Engineer: The target is 4-hydroxybenzoyl-CoA thioesterase from Pseudomonadota, possibly just one domain of it.
Target sequence: MENAGVETLRGVVHPWFCDSMGHMSVQHQMPLLDNAVYHLLGEFGPVTEVVGDRRLGWADVRHEIQYLHELVAGDLLVLRSGLVSVGRSSLRHRTAMVRRSDGRVCTIMEGVTVRFDLDARVSIPLTDEHRARAAGLMLPSLPQSQ
Starting antibody Fv: VH: EVKLLESGPGLVQPSQTLSLTCTVSGFSGEFYIDSWVRQPPGKGLEWIAAIRFDGSTNYNSALKSRLSINRDTSKSQVFLKMNSLQTEDTAIYFCTRLTLPWAVSYWGPGTMVTVSS VL: DIQMTQSPPSLSASLGDKVTITCQASQDIKIFLAWYQQKPGKAPRQLIRYASSLALGTPSRFSGSGSGRDFSFSISNVASEDIASYYCLQWYNGYTFGAGTKLEIK
Where is the site?

Analyst: Across several strands and nearby loops, including both ends of the target chain. Numbering is sequential along each chain. All structures and binding effects here are computed estimates, untested by experiment.

Engineer: Heavy Trp102 in CDR-H3 lies against target Arg80, Arg94, Ala96, Leu139 and Pro140 and hydrogen-bonds to the Ala4 backbone. Would Trp102Met be a gain or a loss?

Analyst: A large predicted loss, with no reliable placement on the target. Methionine probably cannot replace the broad ring or its hydrogen bond.

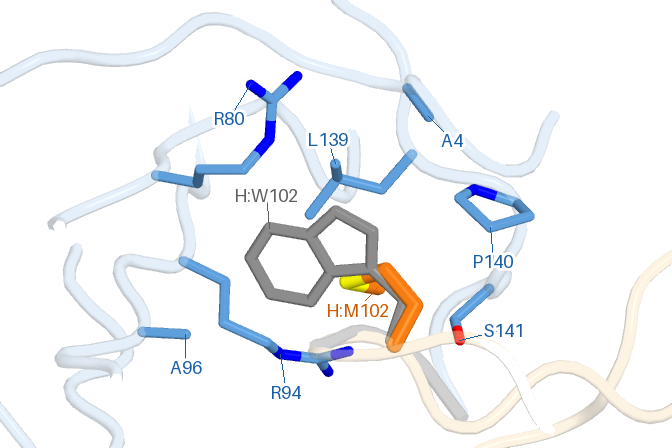
Heavy Trp102Met overlaid on the earlier pose near target Arg80 and Arg94, with the old side chain gray, the new orange and target residues blue. The close-ups each come from a single predicted structure, whose polar contacts are dashed; the description keeps to bonds found in a majority of the models.

Engineer: Heavy Ser28 grazes target Glu2 and Asn3, light Ser53 grazes Arg94 and Ser141, and light Leu56 bonds backbone to backbone with Pro140. Might heavy Ser28Arg with light Ser53His/Leu56Ser bind more poorly?

Analyst: Yes, much poorer binding is expected. No dependable pose emerges, so the cause is unclear.

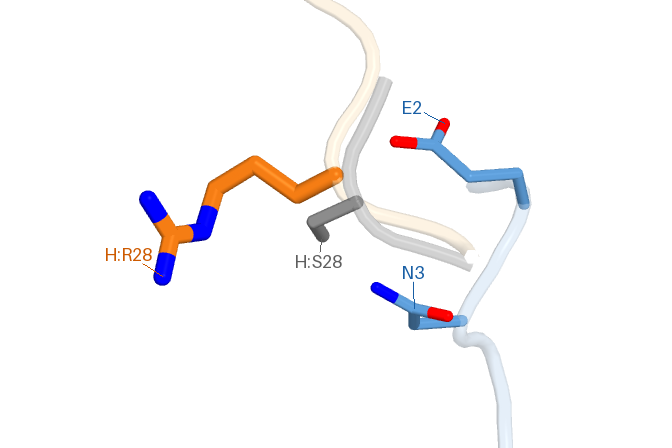
Heavy Ser28Arg overlaid on the earlier pose near target Glu2 and Asn3.

Engineer: Heavy Phe31 rests on target Val98, Arg100 and Gly103, and heavy Phe53 on Asp102 and Gly103. Would changing both and that grazing serine, heavy Ser28Phe/Phe31Tyr/Phe53Tyr, compromise the hold?

Analyst: Likely, and severely; the prediction finds no convincing pose. Added bulk or hydroxyls may fit badly, but no change is isolated.

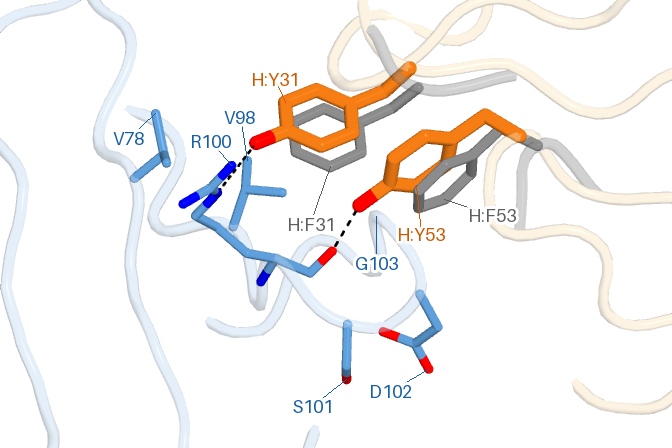
Heavy Phe31Tyr/Phe53Tyr near target Val98, Arg100 and Asp102.

Engineer: Heavy Thr99 touches target Glu2, light Ala55 brushes Pro140, and light Tyr92 meets His69 and the target's Arg104. Would you keep heavy Thr99Glu with light Ala55Asp/Tyr92Asp?

Analyst: Keep it; predicted binding improves, making this the current lead. Light Asp92 retains a backbone hydrogen bond to target Arg104, adds a salt bridge to it and hydrogen-bonds to His69. Heavy Glu99 and light Asp55 make little contact. The charge pairing plausibly helps, though the three come together.

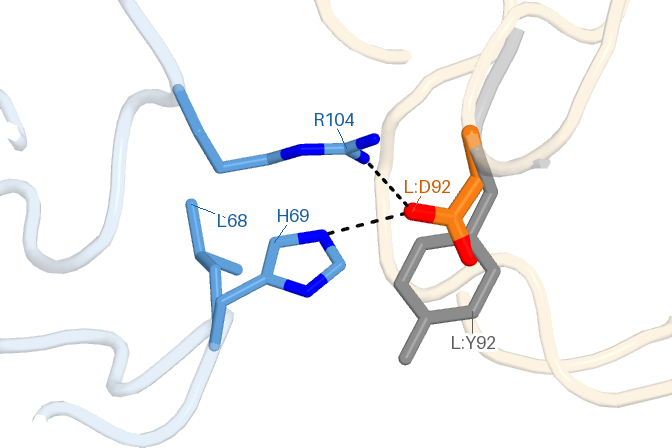
Light Tyr92Asp near target His69 and Arg104.

Engineer: Does heavy Phe53Val alone, replacing the CDR-H2 ring on target Asp102 and Gly103, make a weaker binder?

Analyst: No, a stronger one in the prediction, and it becomes the current lead. Valine touches only target Asp102, which loses a backbone hydrogen bond from heavy Arg52 and gains a like-charged neighbor in heavy Asp54. These contacts don't explain the gain.

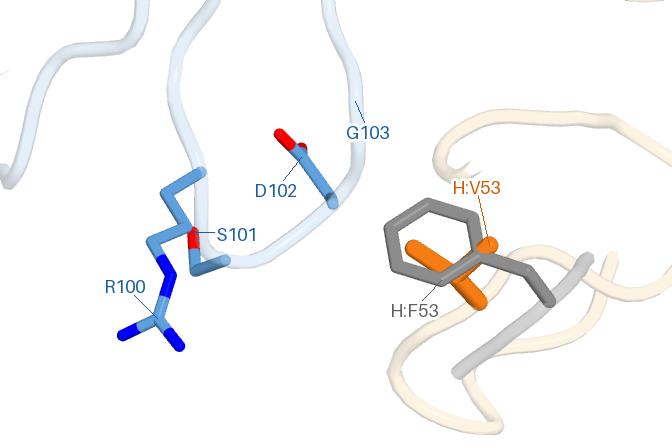
Heavy Phe53Val near target Asp102 and Gly103.

Engineer: Heavy Phe31 in CDR-H1 now covers target Val78, Val98, Arg100 and Gly103. Is Phe31Met a gain or a loss?

Analyst: A large computed loss. Methionine keeps target Arg100 and Gly103 but misses both valines, suggesting that the flat ring is needed to cover that hydrophobic patch.

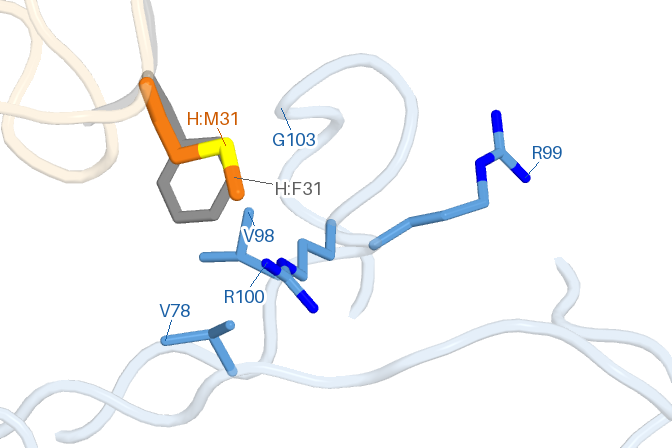
Heavy Phe31Met near target Val78, Val98 and Arg100.

Engineer: Heavy Pro101 sits on target Arg80, Ala96 and Val98, light Lys30 on Leu68, and light Leu56 on Leu142. Might heavy Pro101Phe with light Lys30Thr/Leu56His bind more poorly?

Analyst: Yes, far poorer binding is expected. Heavy Phe101 additionally reaches target Val78 and Leu79, light Thr30 only skims Leu68, and light His56 meets Met1 instead. Losing proline's rigidity may outweigh the extra contact, but any of the three could be responsible.

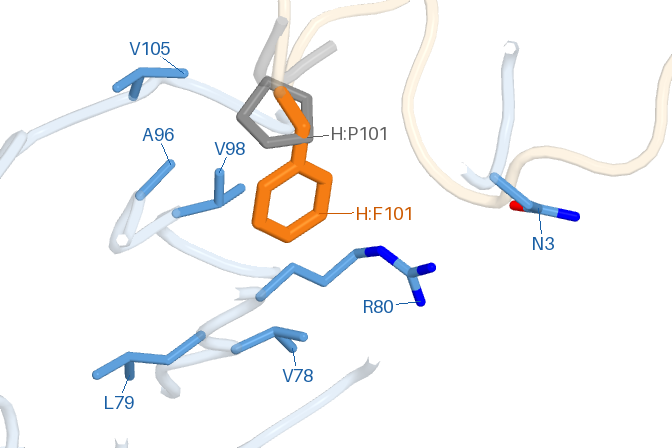
Heavy Pro101Phe near target Val78, Arg80 and Val98.

Engineer: Heavy Phe31 covers the target's valines, heavy Val53 touches Asp102, and light Tyr50 touches Ile108. Would heavy Phe31Tyr/Val53Asn with light Tyr50Thr compromise the hold?

Analyst: Very likely; modelled binding falls sharply, without a trustworthy pose. All three become more polar or smaller, perhaps weakening hydrophobic packing.

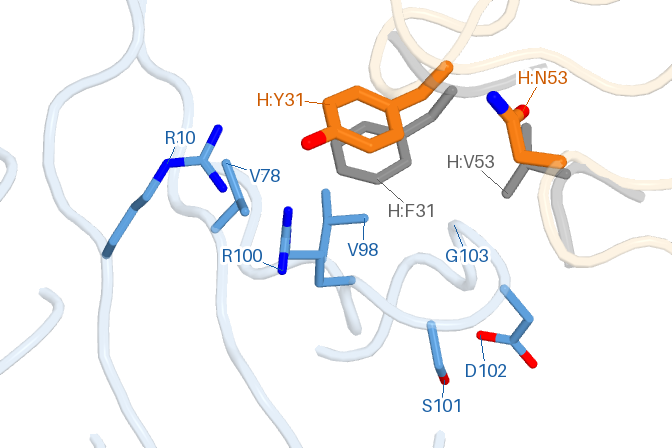
Heavy Phe31Tyr/Val53Asn overlaid on the earlier pose near target Val98 and Asp102.

Engineer: Heavy Glu99 skims target Glu2 and Asn3, heavy Trp102 spans the patch around Arg80 and Arg94, and light Tyr50 meets Ile108. Keep or drop heavy Glu99Ile/Trp102Gln with light Tyr50Lys?

Analyst: Drop it; predicted binding suffers greatly and the placement is uncertain. Removing tryptophan is a likely cause, given the methionine trial.

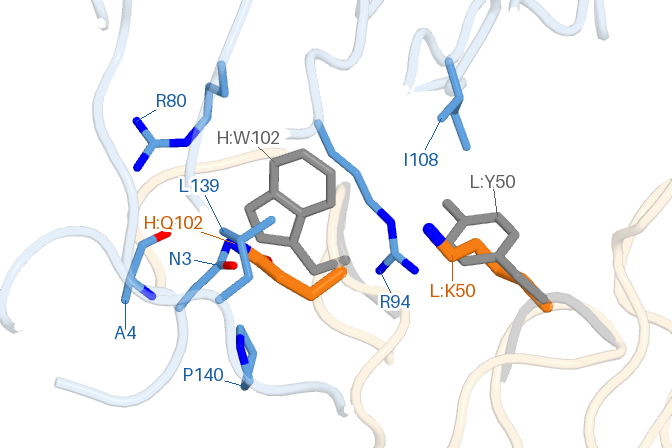
Heavy Trp102Gln and light Tyr50Lys overlaid on the earlier pose near target Arg94 and Ile108.

Engineer: Light Phe32 touches target Leu68 and His69, light framework Arg49 packs and hydrogen-bonds at Pro140, and light Tyr50 meets Ile108. Does light Phe32Ile/Arg49Asn/Tyr50Phe make a weaker binder?

Analyst: No, a stronger one by prediction, and now the current lead. Light Ile32 keeps target Leu68, light Asn49 has no lasting contact, and light Phe50 spans Leu68 and Ile108. Nonpolar side chains plausibly suit that aliphatic pair, though credit cannot be divided.

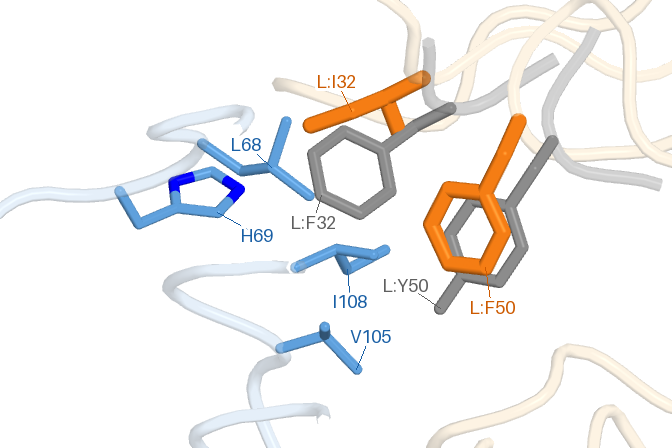
Light Phe32Ile/Tyr50Phe near target Leu68 and Ile108.

Engineer: Heavy Phe27 touches target Glu2, heavy Arg52 sits near like-charged Arg104, and heavy Trp102 keeps its broad patch. Would heavy Phe27Arg/Arg52Asp/Trp102Leu be a gain or a loss?

Analyst: A large modelled loss, and the pose moves. Heavy Arg27 only grazes the target, heavy Asp52 finds no steady partner, and heavy Leu102 retains just target Arg94 and Leu139. Again, losing the tryptophan probably matters.

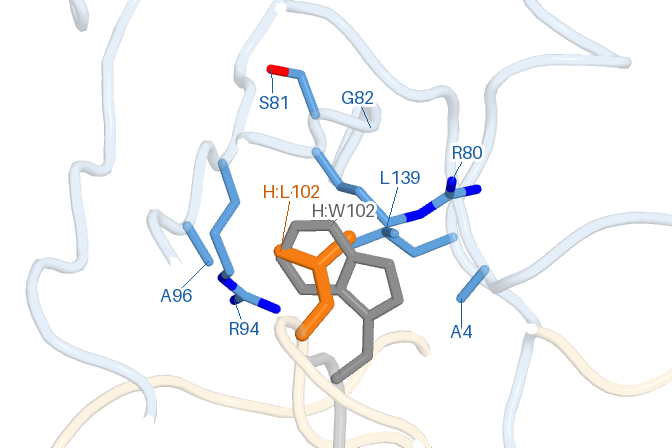
Heavy Trp102Leu near target Arg80, Arg94 and Leu139.

Engineer: Heavy Glu30 brushes target Asn3 and Arg10, heavy Phe31 covers the valines, and light Ser52 packs and hydrogen-bonds at Gln144. Might heavy Glu30Tyr/Phe31Tyr with light Ser52Val bind more poorly?

Analyst: Yes, poorer binding is expected. Heavy Tyr30 only brushes target Asn3, light Val52 loses the hydrogen bond, and heavy Tyr31 misses target Val78. Methionine misses it too, hinting that this contact matters.

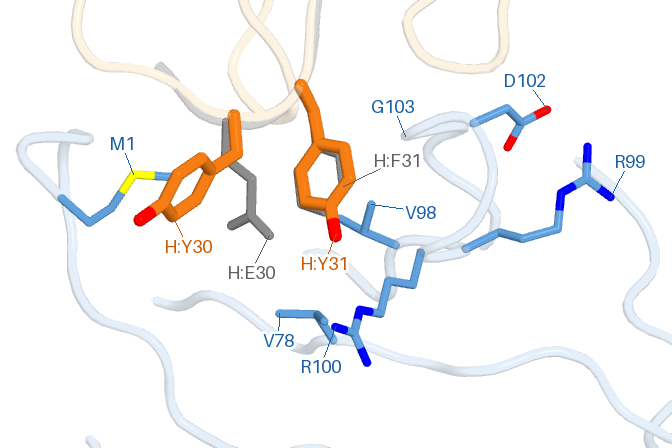
Heavy Glu30Tyr/Phe31Tyr near target Val78, Val98 and Arg100.

Engineer: Heavy Arg52 neighbors target Arg104, heavy Glu99 touches Glu2 and hydrogen-bonds to the Asn3 backbone, and heavy Tyr106 grazes Glu2. Would heavy Arg52Asn/Glu99Gln/Tyr106Trp compromise the hold?

Analyst: Yes, badly, the prediction says. Heavy Gln99 bonds to the target's Glu2 backbone instead, while the other two lack steady contact. Removing like charges ought to help, so the contacts leave this unexplained.

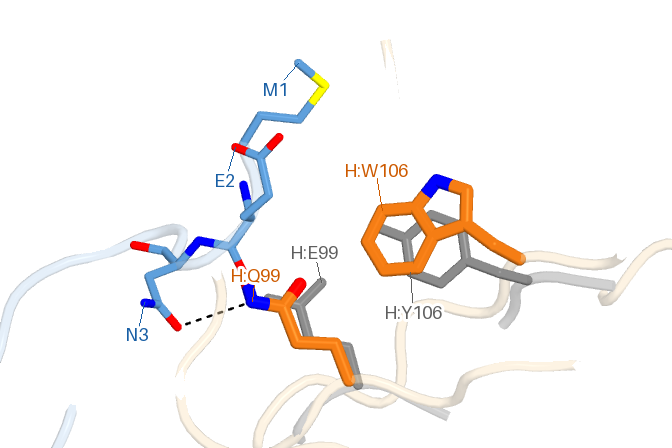
Heavy Glu99Gln/Tyr106Trp near target Glu2 and Asn3.

Engineer: Heavy Gly29 skims target Glu2 and Asn3, heavy Pro101 sits on Arg80, Ala96 and Val98, and light Ser52 meets Gln144. Keep or drop heavy Gly29Ser/Pro101Glu with light Ser52Gly?

Analyst: Drop it; computed binding suffers greatly, leaving no credible pose. As with phenylalanine, replacing proline may loosen CDR-H3, although the other changes could contribute.

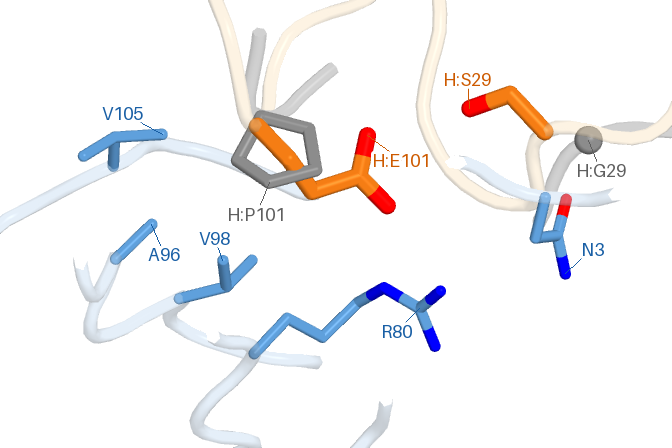
Heavy Gly29Ser/Pro101Glu overlaid on the earlier pose near target Asn3, Arg80 and Val98.

Engineer: Does heavy Glu99Thr, restoring the original residue where glutamate contacts target Glu2 and Asn3, make a weaker binder?

Analyst: No, predicted binding is about unchanged, and the current lead stays. Threonine makes no steady contact, so glutamate's contacts seem dispensable, and its light-chain companions more likely explain the earlier gain.

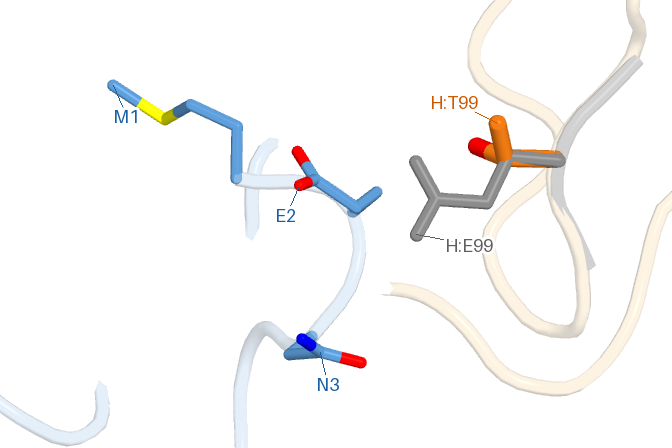
Heavy Glu99Thr near target Glu2 and Asn3.

Engineer: Which design is best overall?

Analyst: The one carrying heavy Phe53Val/Thr99Glu and light Phe32Ile/Arg49Asn/Tyr50Phe/Ala55Asp/Tyr92Asp. It is predicted to bind far better than the start, with a confidently modelled interface.
Final sequence: VH: EVKLLESGPGLVQPSQTLSLTCTVSGFSGEFYIDSWVRQPPGKGLEWIAAIRVDGSTNYNSALKSRLSINRDTSKSQVFLKMNSLQTEDTAIYFCTRLELPWAVSYWGPGTMVTVSS VL: DIQMTQSPPSLSASLGDKVTITCQASQDIKIILAWYQQKPGKAPRQLINFASSLDLGTPSRFSGSGSGRDFSFSISNVASEDIASYYCLQWDNGYTFGAGTKLEIK

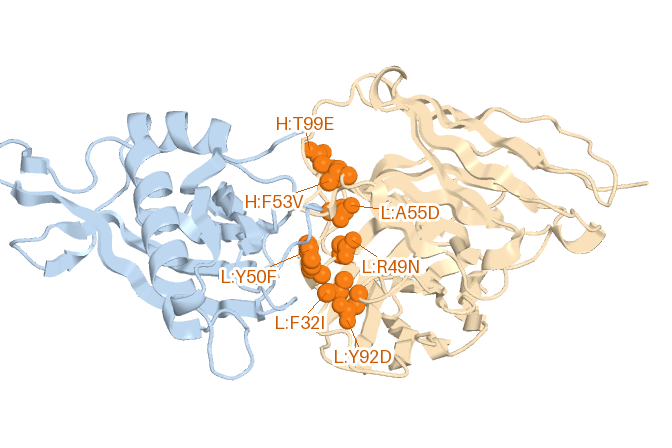
The final complex, with the target pale blue, the binder pale orange and changed side chains as orange spheres.

Engineer: What does this target want from a binder?

Analyst: The predictions most clearly favor two aromatic anchors: heavy Trp102 against target Arg80, Arg94 and Leu139, and heavy Phe31 over Val78 and Val98. They prefer valine to phenylalanine at heavy 53 and accept glutamate or threonine at heavy 99. Grouped changes suggest keeping rigid heavy Pro101, nonpolar light 32 and 50 against target Leu68, and acidic light 92 beside target Arg104. They argue against shrinking either anchor, adding a hydroxyl at heavy 31, or assuming that extra contacts or fewer like charges will improve predicted binding.